The target is an AgmX/PglI C-terminal domain-containing protein from Xanthomonadaceae.

Target sequence: MTAFILLALQLATAPVSFEQAKVLADSYEASLSPSAKLALVKTQGGALGAAFEKCGSLAESPIKPFTVVAHVSEIGATDQTWLSGNSSLAQCVQRKLSTATFPANGGRSFYTSYEFTFEP

Starting nanobody, numbered sequentially along the chain: EVQLQASGGGFVQPGGSLRLSCAASGSISSKYFVGWFRQAPGKEREFVSAISGGGLGVSYYADSVKGRFTISRDNSKNTVYLQMNSLRAEDTATYYCAPDGPDIPDDDPDYWGQGTQVTVSS

The two are predicted to dock like this:
């Protein structure tokens, strides 16, 4: 009775890859008005400051660029992240960013990304 | 607390370069990013780039400036720089530097200051 329904729901929610999530984040961010982009950056800036305060000691030279993609729920909570990179710094930053909260987006979930470069 | 003052704007032709400076009056906490923002007449203010206040030098950029702009920091001068290369007409704006974080006011002239004008025109 319920086995086919549960299996279909699980297949319909199949995991999103980093590449798919990044495309969704780029599309969402491209759709934003300038004021909405500024609000997004304000929230990201706070989360980044907190993350690098905790994770910065894990940096090893040369520091490689990395990207974190986040899915933000309908209530503004980060509920999934993806990482492109494998350094201890990148993994620590991913974990800290997984606790970031955003203003509710009118009850809609969304994807967003954090792309990092480092001074030589 | 920390006061930030932007300077270095000017006139330049498309494809040209400018370097903006953001001088700080005091130490910037490692908890902050220092951000560059810009506003063209009749448009809303937008984010350009930010760099960490700490020694790690982590930076990030708006998509519209990636590959053309480079943010950097000189701790000995307590100054953040924005190197702007391959300038385009759409980069014409007043540029401001300010702490980047959730408490950035939208329209407070005392917070944003006068900024520095960049004009890219043929």
């Amino acid at each position: 009775m319920t086995a086919f329904i549960l299996l279909a729901l699980q297949l319909a929610t199949a995991p999103v890859s980093f590449e798919q999530a990044k495309v969704l984040a780029d599309s969402y961010e491209a759709s934003l008005s300038p004021s909405a982009k500024l609000a997004l950056v304000k929230t990201q800036g706070g989360a980044l400051g907190a993350a690098f305060e905790k994770c910065g000691s894990l940096a090893e030279s040369p520091i490689k660029p990395f990207t974190v993609v986040a899915h933000v729920s309908e209530i503004g909570a980060t509920d999934q992240t993806w990482l492109s990179g494998n350094s201890s710094l990148a993994q620590c930053v991913q974990r800290k960013l997984s606790t970031a909260t955003f203003p509710a987006n009118g009850g809609r979930s969304f994807y967003t990304s954090y792309e990092f470069t480092f001074e030589p | 607390e920390v006061q930030l003052q932007a300077s270095g704007g000017g006139f330049v032709q498309p494809g040209g370069s400018l370097r903006l400076s953001c001088a700080a009056s005091g130490s910037i906490s490692s908890k902050y990013f220092v951000g560059w923002f810009r506003q063209a007449p009749g448009k809303e203010r937008e984010f350009v780039s930010a760099i960490s206040g700490g020694g790690l030098g982590v930076s990030y950029y708006a998509d519209s400036v990636k590959g053309r702009f480079t943010i950097s920091r000189d701790n000995s001068k307590n100054t953040v720089y924005l190197q702007m290369n391959s300038l385009r007409a759409e980069d014409t704006a007043t540029y401001y530097c300010a702490p980047d974080g959730p408490d950035i006011p939208d329209d407070d002239p005392d917070y944003w200051g006068q900024g520095t004008q960049v004009t890219v025109s043929s």

All structures and outcomes here come from computation, and none has been measured in an experiment.

Variant 1 makes V58I and G101R in the binder. V58 in CDR2 rests against target F52, F116 and F118, while G101 in CDR3 grazes target K42 and G46. The pair is predicted to be harmful. No reliable bound structure emerges, so crowding by the larger side chains is only a guess.

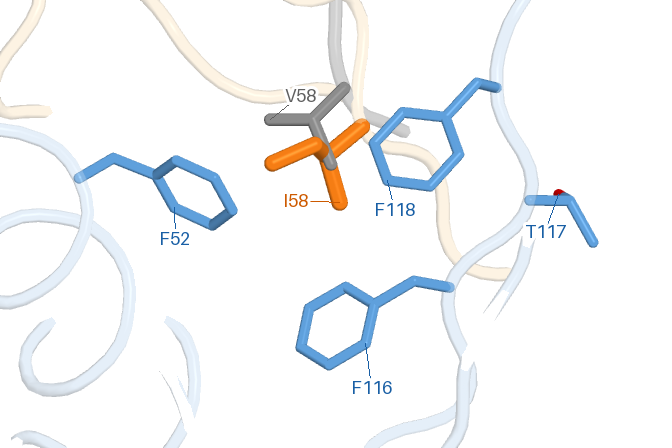
V58I near target F52, F116, T117 and F118, with the old side chain gray, the new one orange and target residues blue. Throughout, dashed lines are the polar contacts of just the one model drawn; the discussion ignores those that don't recur across predictions.

Variant 2 tries F33Y and S59E on the starting design. F33 in CDR1 contacts target L48, and S59 hydrogen-bonds to target T117 through both backbone and side chain. These mutations are also predicted to be harmful. The binder cannot be placed with confidence; a hydroxyl may be unwelcome beside the target's leucine, or the added charge may be responsible.

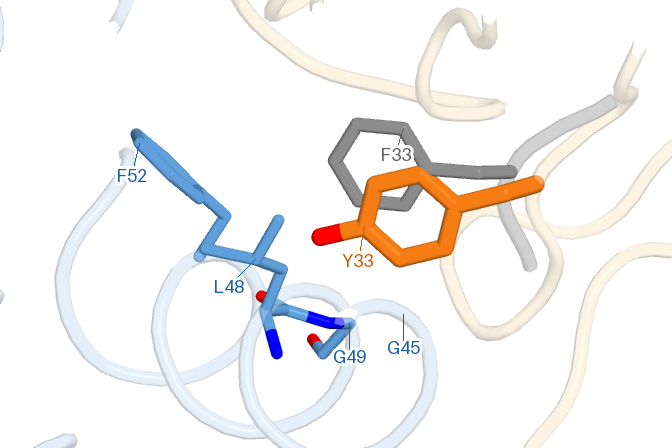
F33Y, laid onto the earlier pose, with target G45, L48, G49 and F52.

Variant 3 combines L56I and D100L. Binder L56 touches target F52, I63 and F118, and D100 only brushes target V41, K42 and G45. Predicted to be very helpful, this pair makes the variant the current lead. I56 meets target F52, A59, L89 and F118, L100 settles against target V41 and K42, and binder W112 reaches target L38. Removing a carboxylate from beside a nonpolar surface plausibly lowers the cost of shedding water, though either mutation could drive the gain.

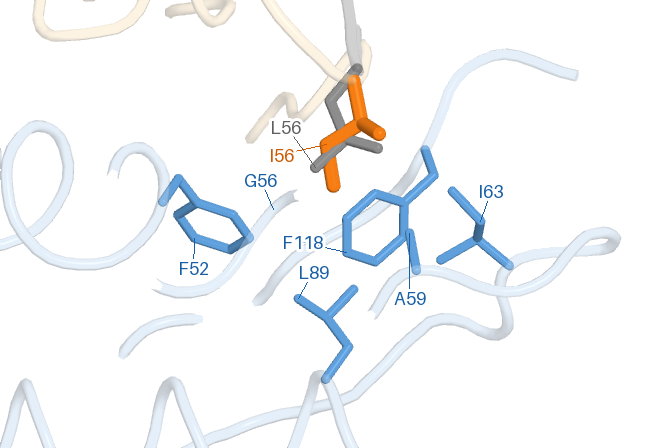
L56I among target F52, G56, A59, I63, L89 and F118.

Variant 4 introduces V58Y and Y111W. V58 lies on target F52, F116 and F118, while Y111 scarcely reaches target K42. The change is predicted to be very harmful. W111 now leans on K42, but Y58 loses F116, and binder I51 and R73 lose contacts with target E119. Tyrosine may be too bulky for this site.

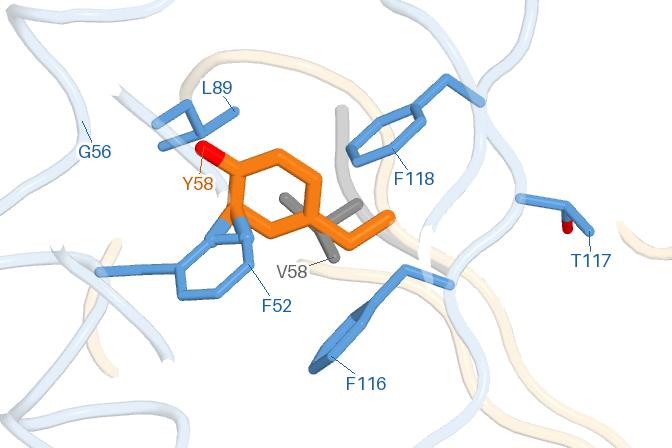
V58Y with target F52, G56, L89, F116, T117 and F118.

Variant 5 carries D106N and Y111F in CDR3. D106 forms a salt bridge with target K42, which Y111 grazes. Together they are predicted to be helpful, and both join the current lead. N106 hydrogen-bonds to K42, F111 has no stable contact, and binder Y60 gains hydrogen bonds to target Q44 and the S113 backbone. A neutral partner seems sufficient for the lysine.

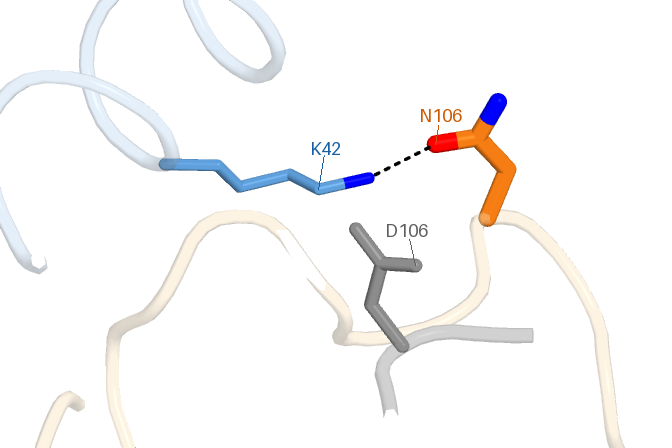
D106N beside target K42, with the old binder laid onto the new pose.

Variant 6 alters CDR1 with I28L and K31Y. I28 has no lasting target contact, and K31 lies against target E53. The combination is predicted to be harmful. Neither new residue holds on to the target. Binder Y32 picks up target G49 and E53, but Y60 slips off target L48 and F116, which may outweigh that gain.

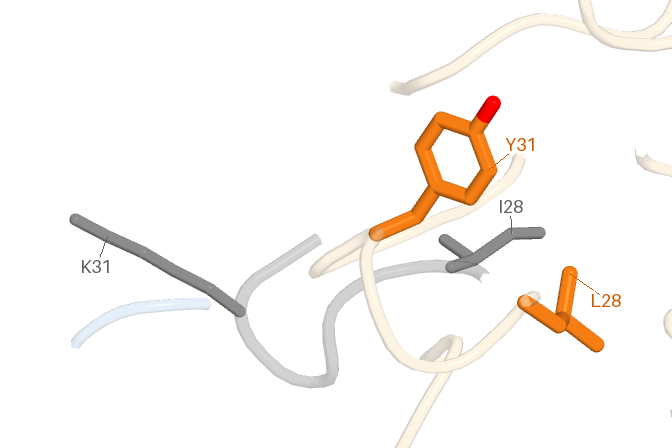
K31Y and I28L, with the old binder laid onto the new pose and no target residue near enough to draw.

Variant 7 pairs F33W with S59R. In the current lead, F33 covers target L48 and G49, and S59 shares a backbone hydrogen bond with target T117. This pairing is predicted to be very harmful. R59 adds contacts with target F118 and E119, yet W33 loses G49, binder I56 leaves target I63 and L89, and Y60 leaves L48. The extra bulk may unseat the hydrophobic packing.

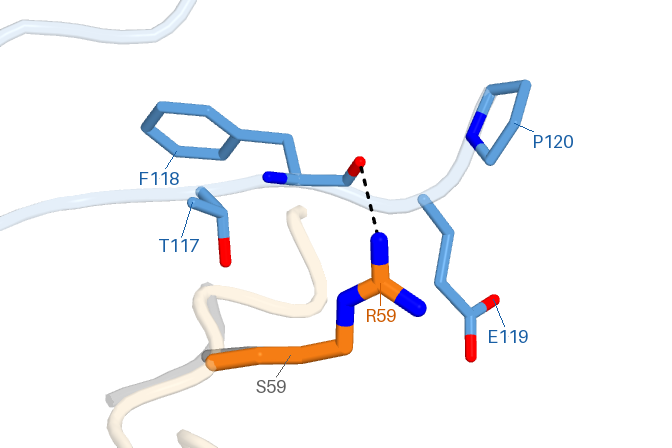
S59R alongside target T117, F118, E119 and P120.

Variant 8 makes K31Y with G53A. Binder K31 touches target E53, while binder G53 has no steady partner. The prediction is helpful, and the current lead takes both mutations. Y31 now lies against target F52 as well as E53, and binder R73 gains a salt bridge to target E119. Since Y31 finds no such contacts alongside I28L, its effect probably depends on the surrounding loops.

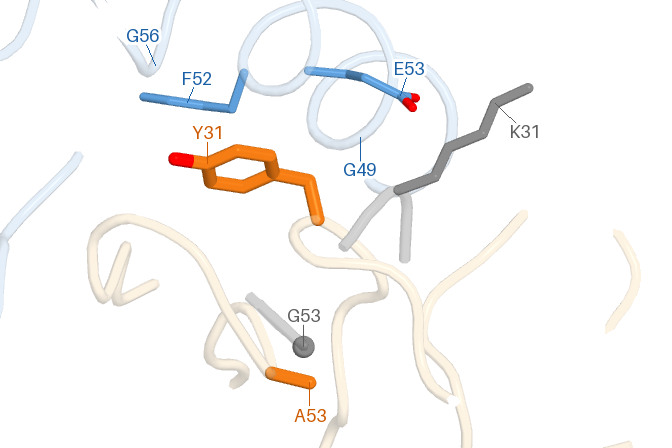
K31Y and G53A near target G49, F52, E53 and G56.

Variant 9 brings F33V and G101V. F33 sits on target L48 and G49, and G101 skims target K42 and G46. The mutations are predicted to be very harmful, leaving no dependable model of the complex. Valine may be too short at 33, too large at 101, or both.

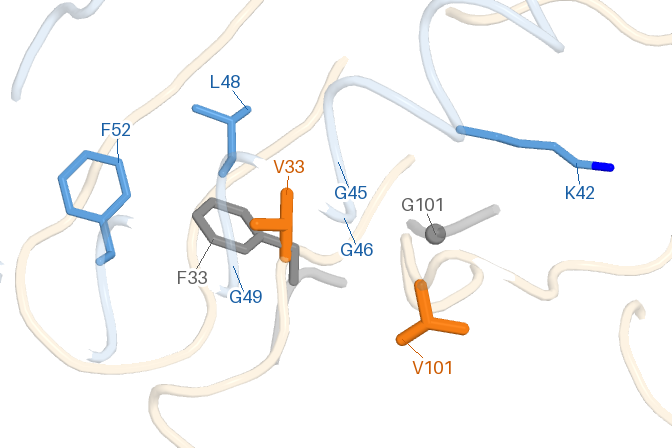
F33V and G101V facing target K42, G45, G46, L48, G49 and F52.

Variant 10 applies F33M and S59A, replacing the ring on target L48 and G49 and the serine bonded to target T117. A very harmful effect is predicted. A59 keeps the backbone pairing but loses a further hydrogen bond to T117, and M33 retains only L48. A flexible chain may cover the helix less well than phenylalanine.

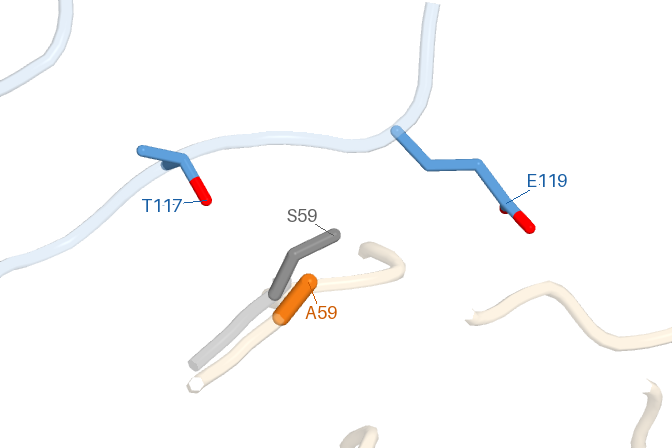
S59A beside target T117 and E119.

Variant 11 contains F33P and G57D. F33 contacts target L48 and G49, and G57 pairs its backbone with that of target E119. These are predicted to be very harmful, and the binding arrangement becomes uncertain. Proline could distort the backbone, while aspartate could repel E119.

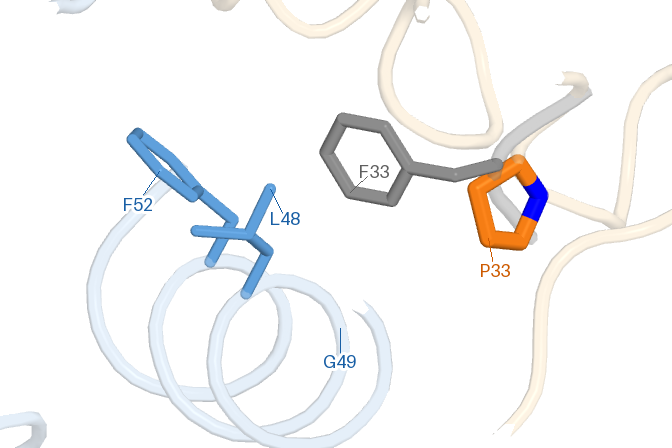
F33P, laid onto the earlier pose, with target L48, G49 and F52.

Variant 12 shortens side chains with Y31S and V58A. Y31 touches target F52 and E53, and V58 touches target F52, F116 and F118. The trimming is predicted to be harmful. S31 gives up F52, A58 gives up F116, and binder G57 loses its bond to target E119. The smaller residues probably bury less of the aromatic patch.

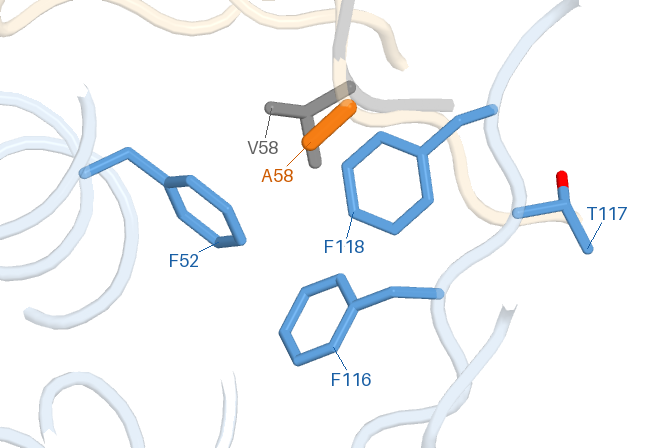
V58A against target F52, F116, T117 and F118.

Variant 13 makes I51R and P105F. I51 rests on target E119, and P105 lightly meets target K42. The result is predicted to be very harmful. R51 hardly reaches E119 despite their opposite charges, binder R73 loses a hydrogen bond there, and F105 finds no stable partner. Losing proline might also loosen CDR3.

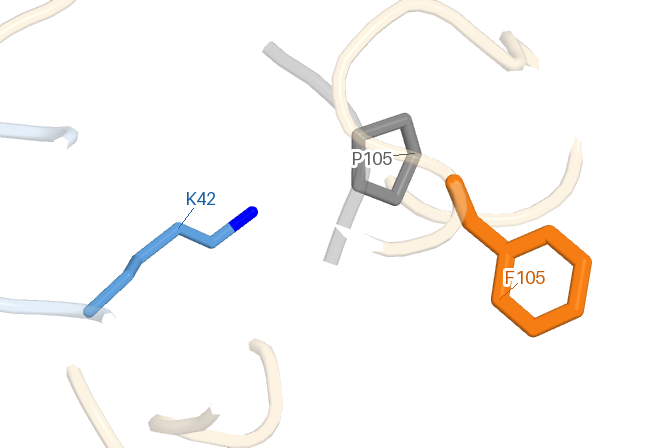
P105F near target K42.

Variant 14 combines Y31L and I104W. Y31 lies on target F52 and E53, while I104 holds target K42 through packing and a backbone hydrogen bond. Jointly they are predicted to be very harmful. With no trustworthy placement of the binder, contacts cannot explain why.

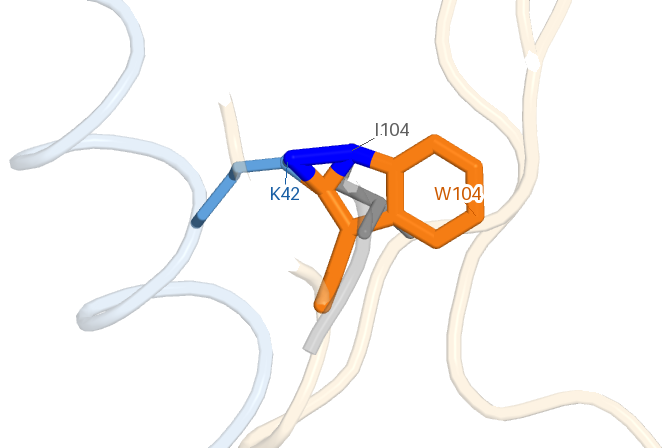
I104W beside target K42.

Variant 15 couples F33V, at the contact with target L48 and G49, to G101W, where glycine grazes target K42 and G46. Here too the prediction is very harmful. No clear complex results, and tryptophan may lack room so near the helix.

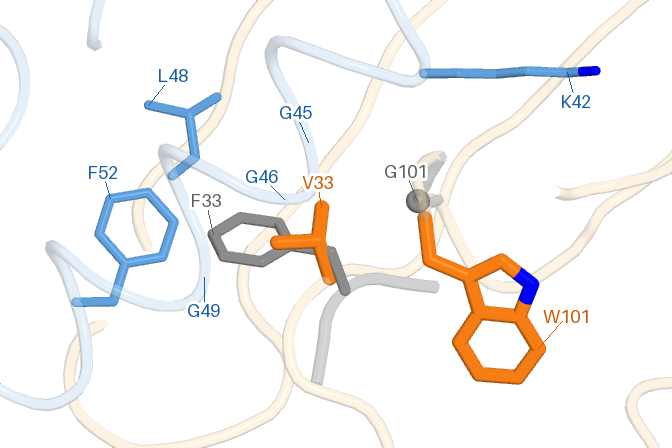
F33V and G101W with target K42, G45, G46, L48, G49 and F52.

Variant 16 puts F33H and G101L at those same contacts. The pair is predicted to be very harmful, again without a reliable structure. Histidine may be too polar or leucine too large; the two effects cannot be separated.

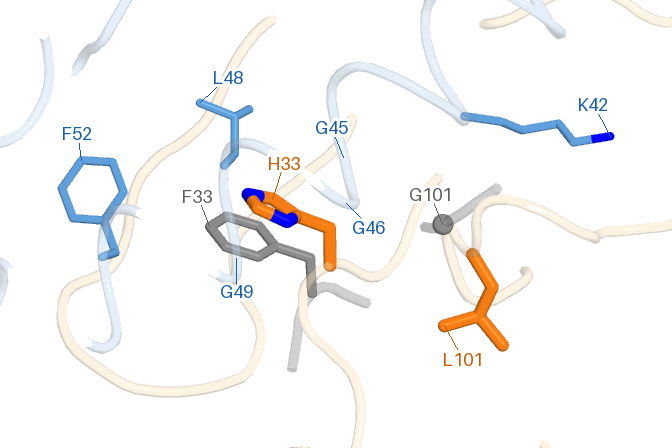
F33H and G101L near target K42, G45, G46, L48, G49 and F52.

Variant 17 introduces Y31I and I56P. Y31 meets target F52 and E53, and I56 nestles among target F52, A59, I63, L89 and F118. The exchange is predicted to be very harmful. I31 loses steady contact and P56 no longer reaches L89, suggesting poorer coverage of the hydrophobic surface.

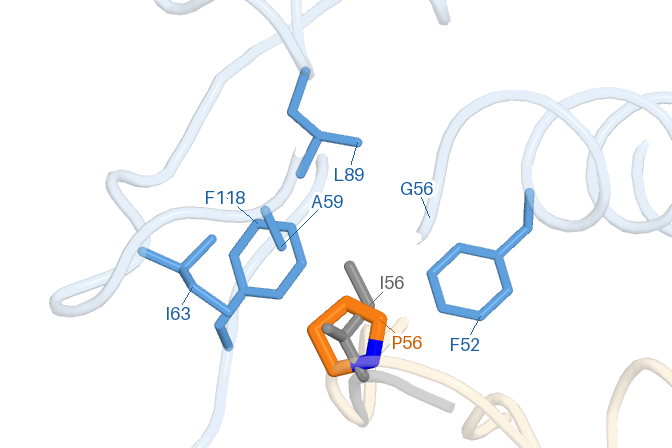
I56P among target F52, G56, A59, I63, L89 and F118.

Variant 18 makes G57N and L100F. G57 bonds to the backbone of target E119, and L100 covers target V41 and G45. This variant's mutations are predicted to be very harmful. F100 gains no new partners. Binder N57 and S59 add hydrogen bonds to the target's C-terminal residues, but I51 loses its packing on E119, and R73 its hydrogen bond and salt bridge there, apparently a poor trade.

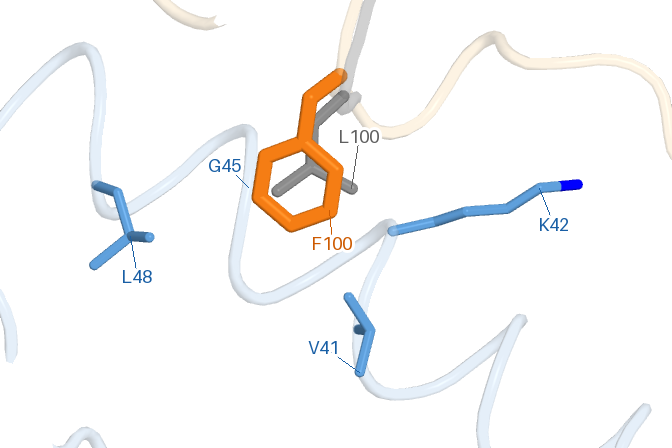
L100F against target V41, K42, G45 and L48.

The best design is variant 8, carrying K31Y, G53A, L56I, D100L, D106N and Y111F. Relative to the start, this set is predicted to be very helpful, and the interface is modelled with confidence.

Final sequence: EVQLQASGGGFVQPGGSLRLSCAASGSISSYYFVGWFRQAPGKEREFVSAISAGGIGVSYYADSVKGRFTISRDNSKNTVYLQMNSLRAEDTATYYCAPLGPDIPNDDPDFWGQGTQVTVSS

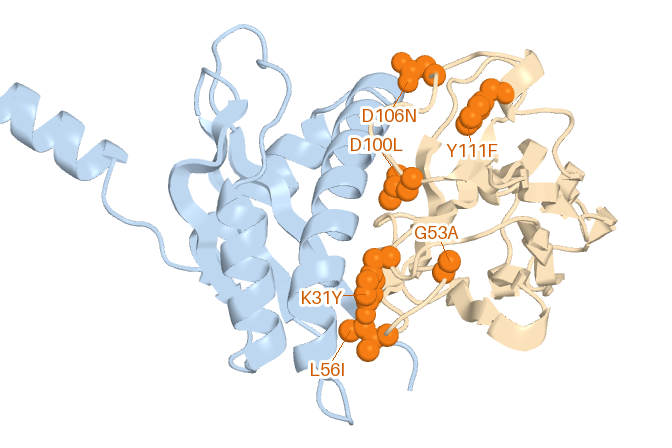
The final complex, with the target pale blue, the binder pale orange and side chains that differ from the start as orange spheres.

The predictions favor medium-sized aliphatic residues on the target's nonpolar surfaces: binder I56 and V58 around target F52 and F118, and L100 over target V41 and G45. They favor aromatic rings along the helix, with binder F33 on target L48 and G49, Y31 on F52 and E53, and framework Y60 spanning L48 and the strand from S113 to F116.

Among polar contacts, they favor keeping the backbones of binder G57 and S59 paired with target E119 and T117, with I51 and R73 also engaging E119. Target K42 is met by binder I104 and a neutral N106.

They disfavor replacing binder F33, G57 or S59, resizing V58, or putting a bulky side chain at G101. Because mutations always come in pairs here, each of these preferences is an inference.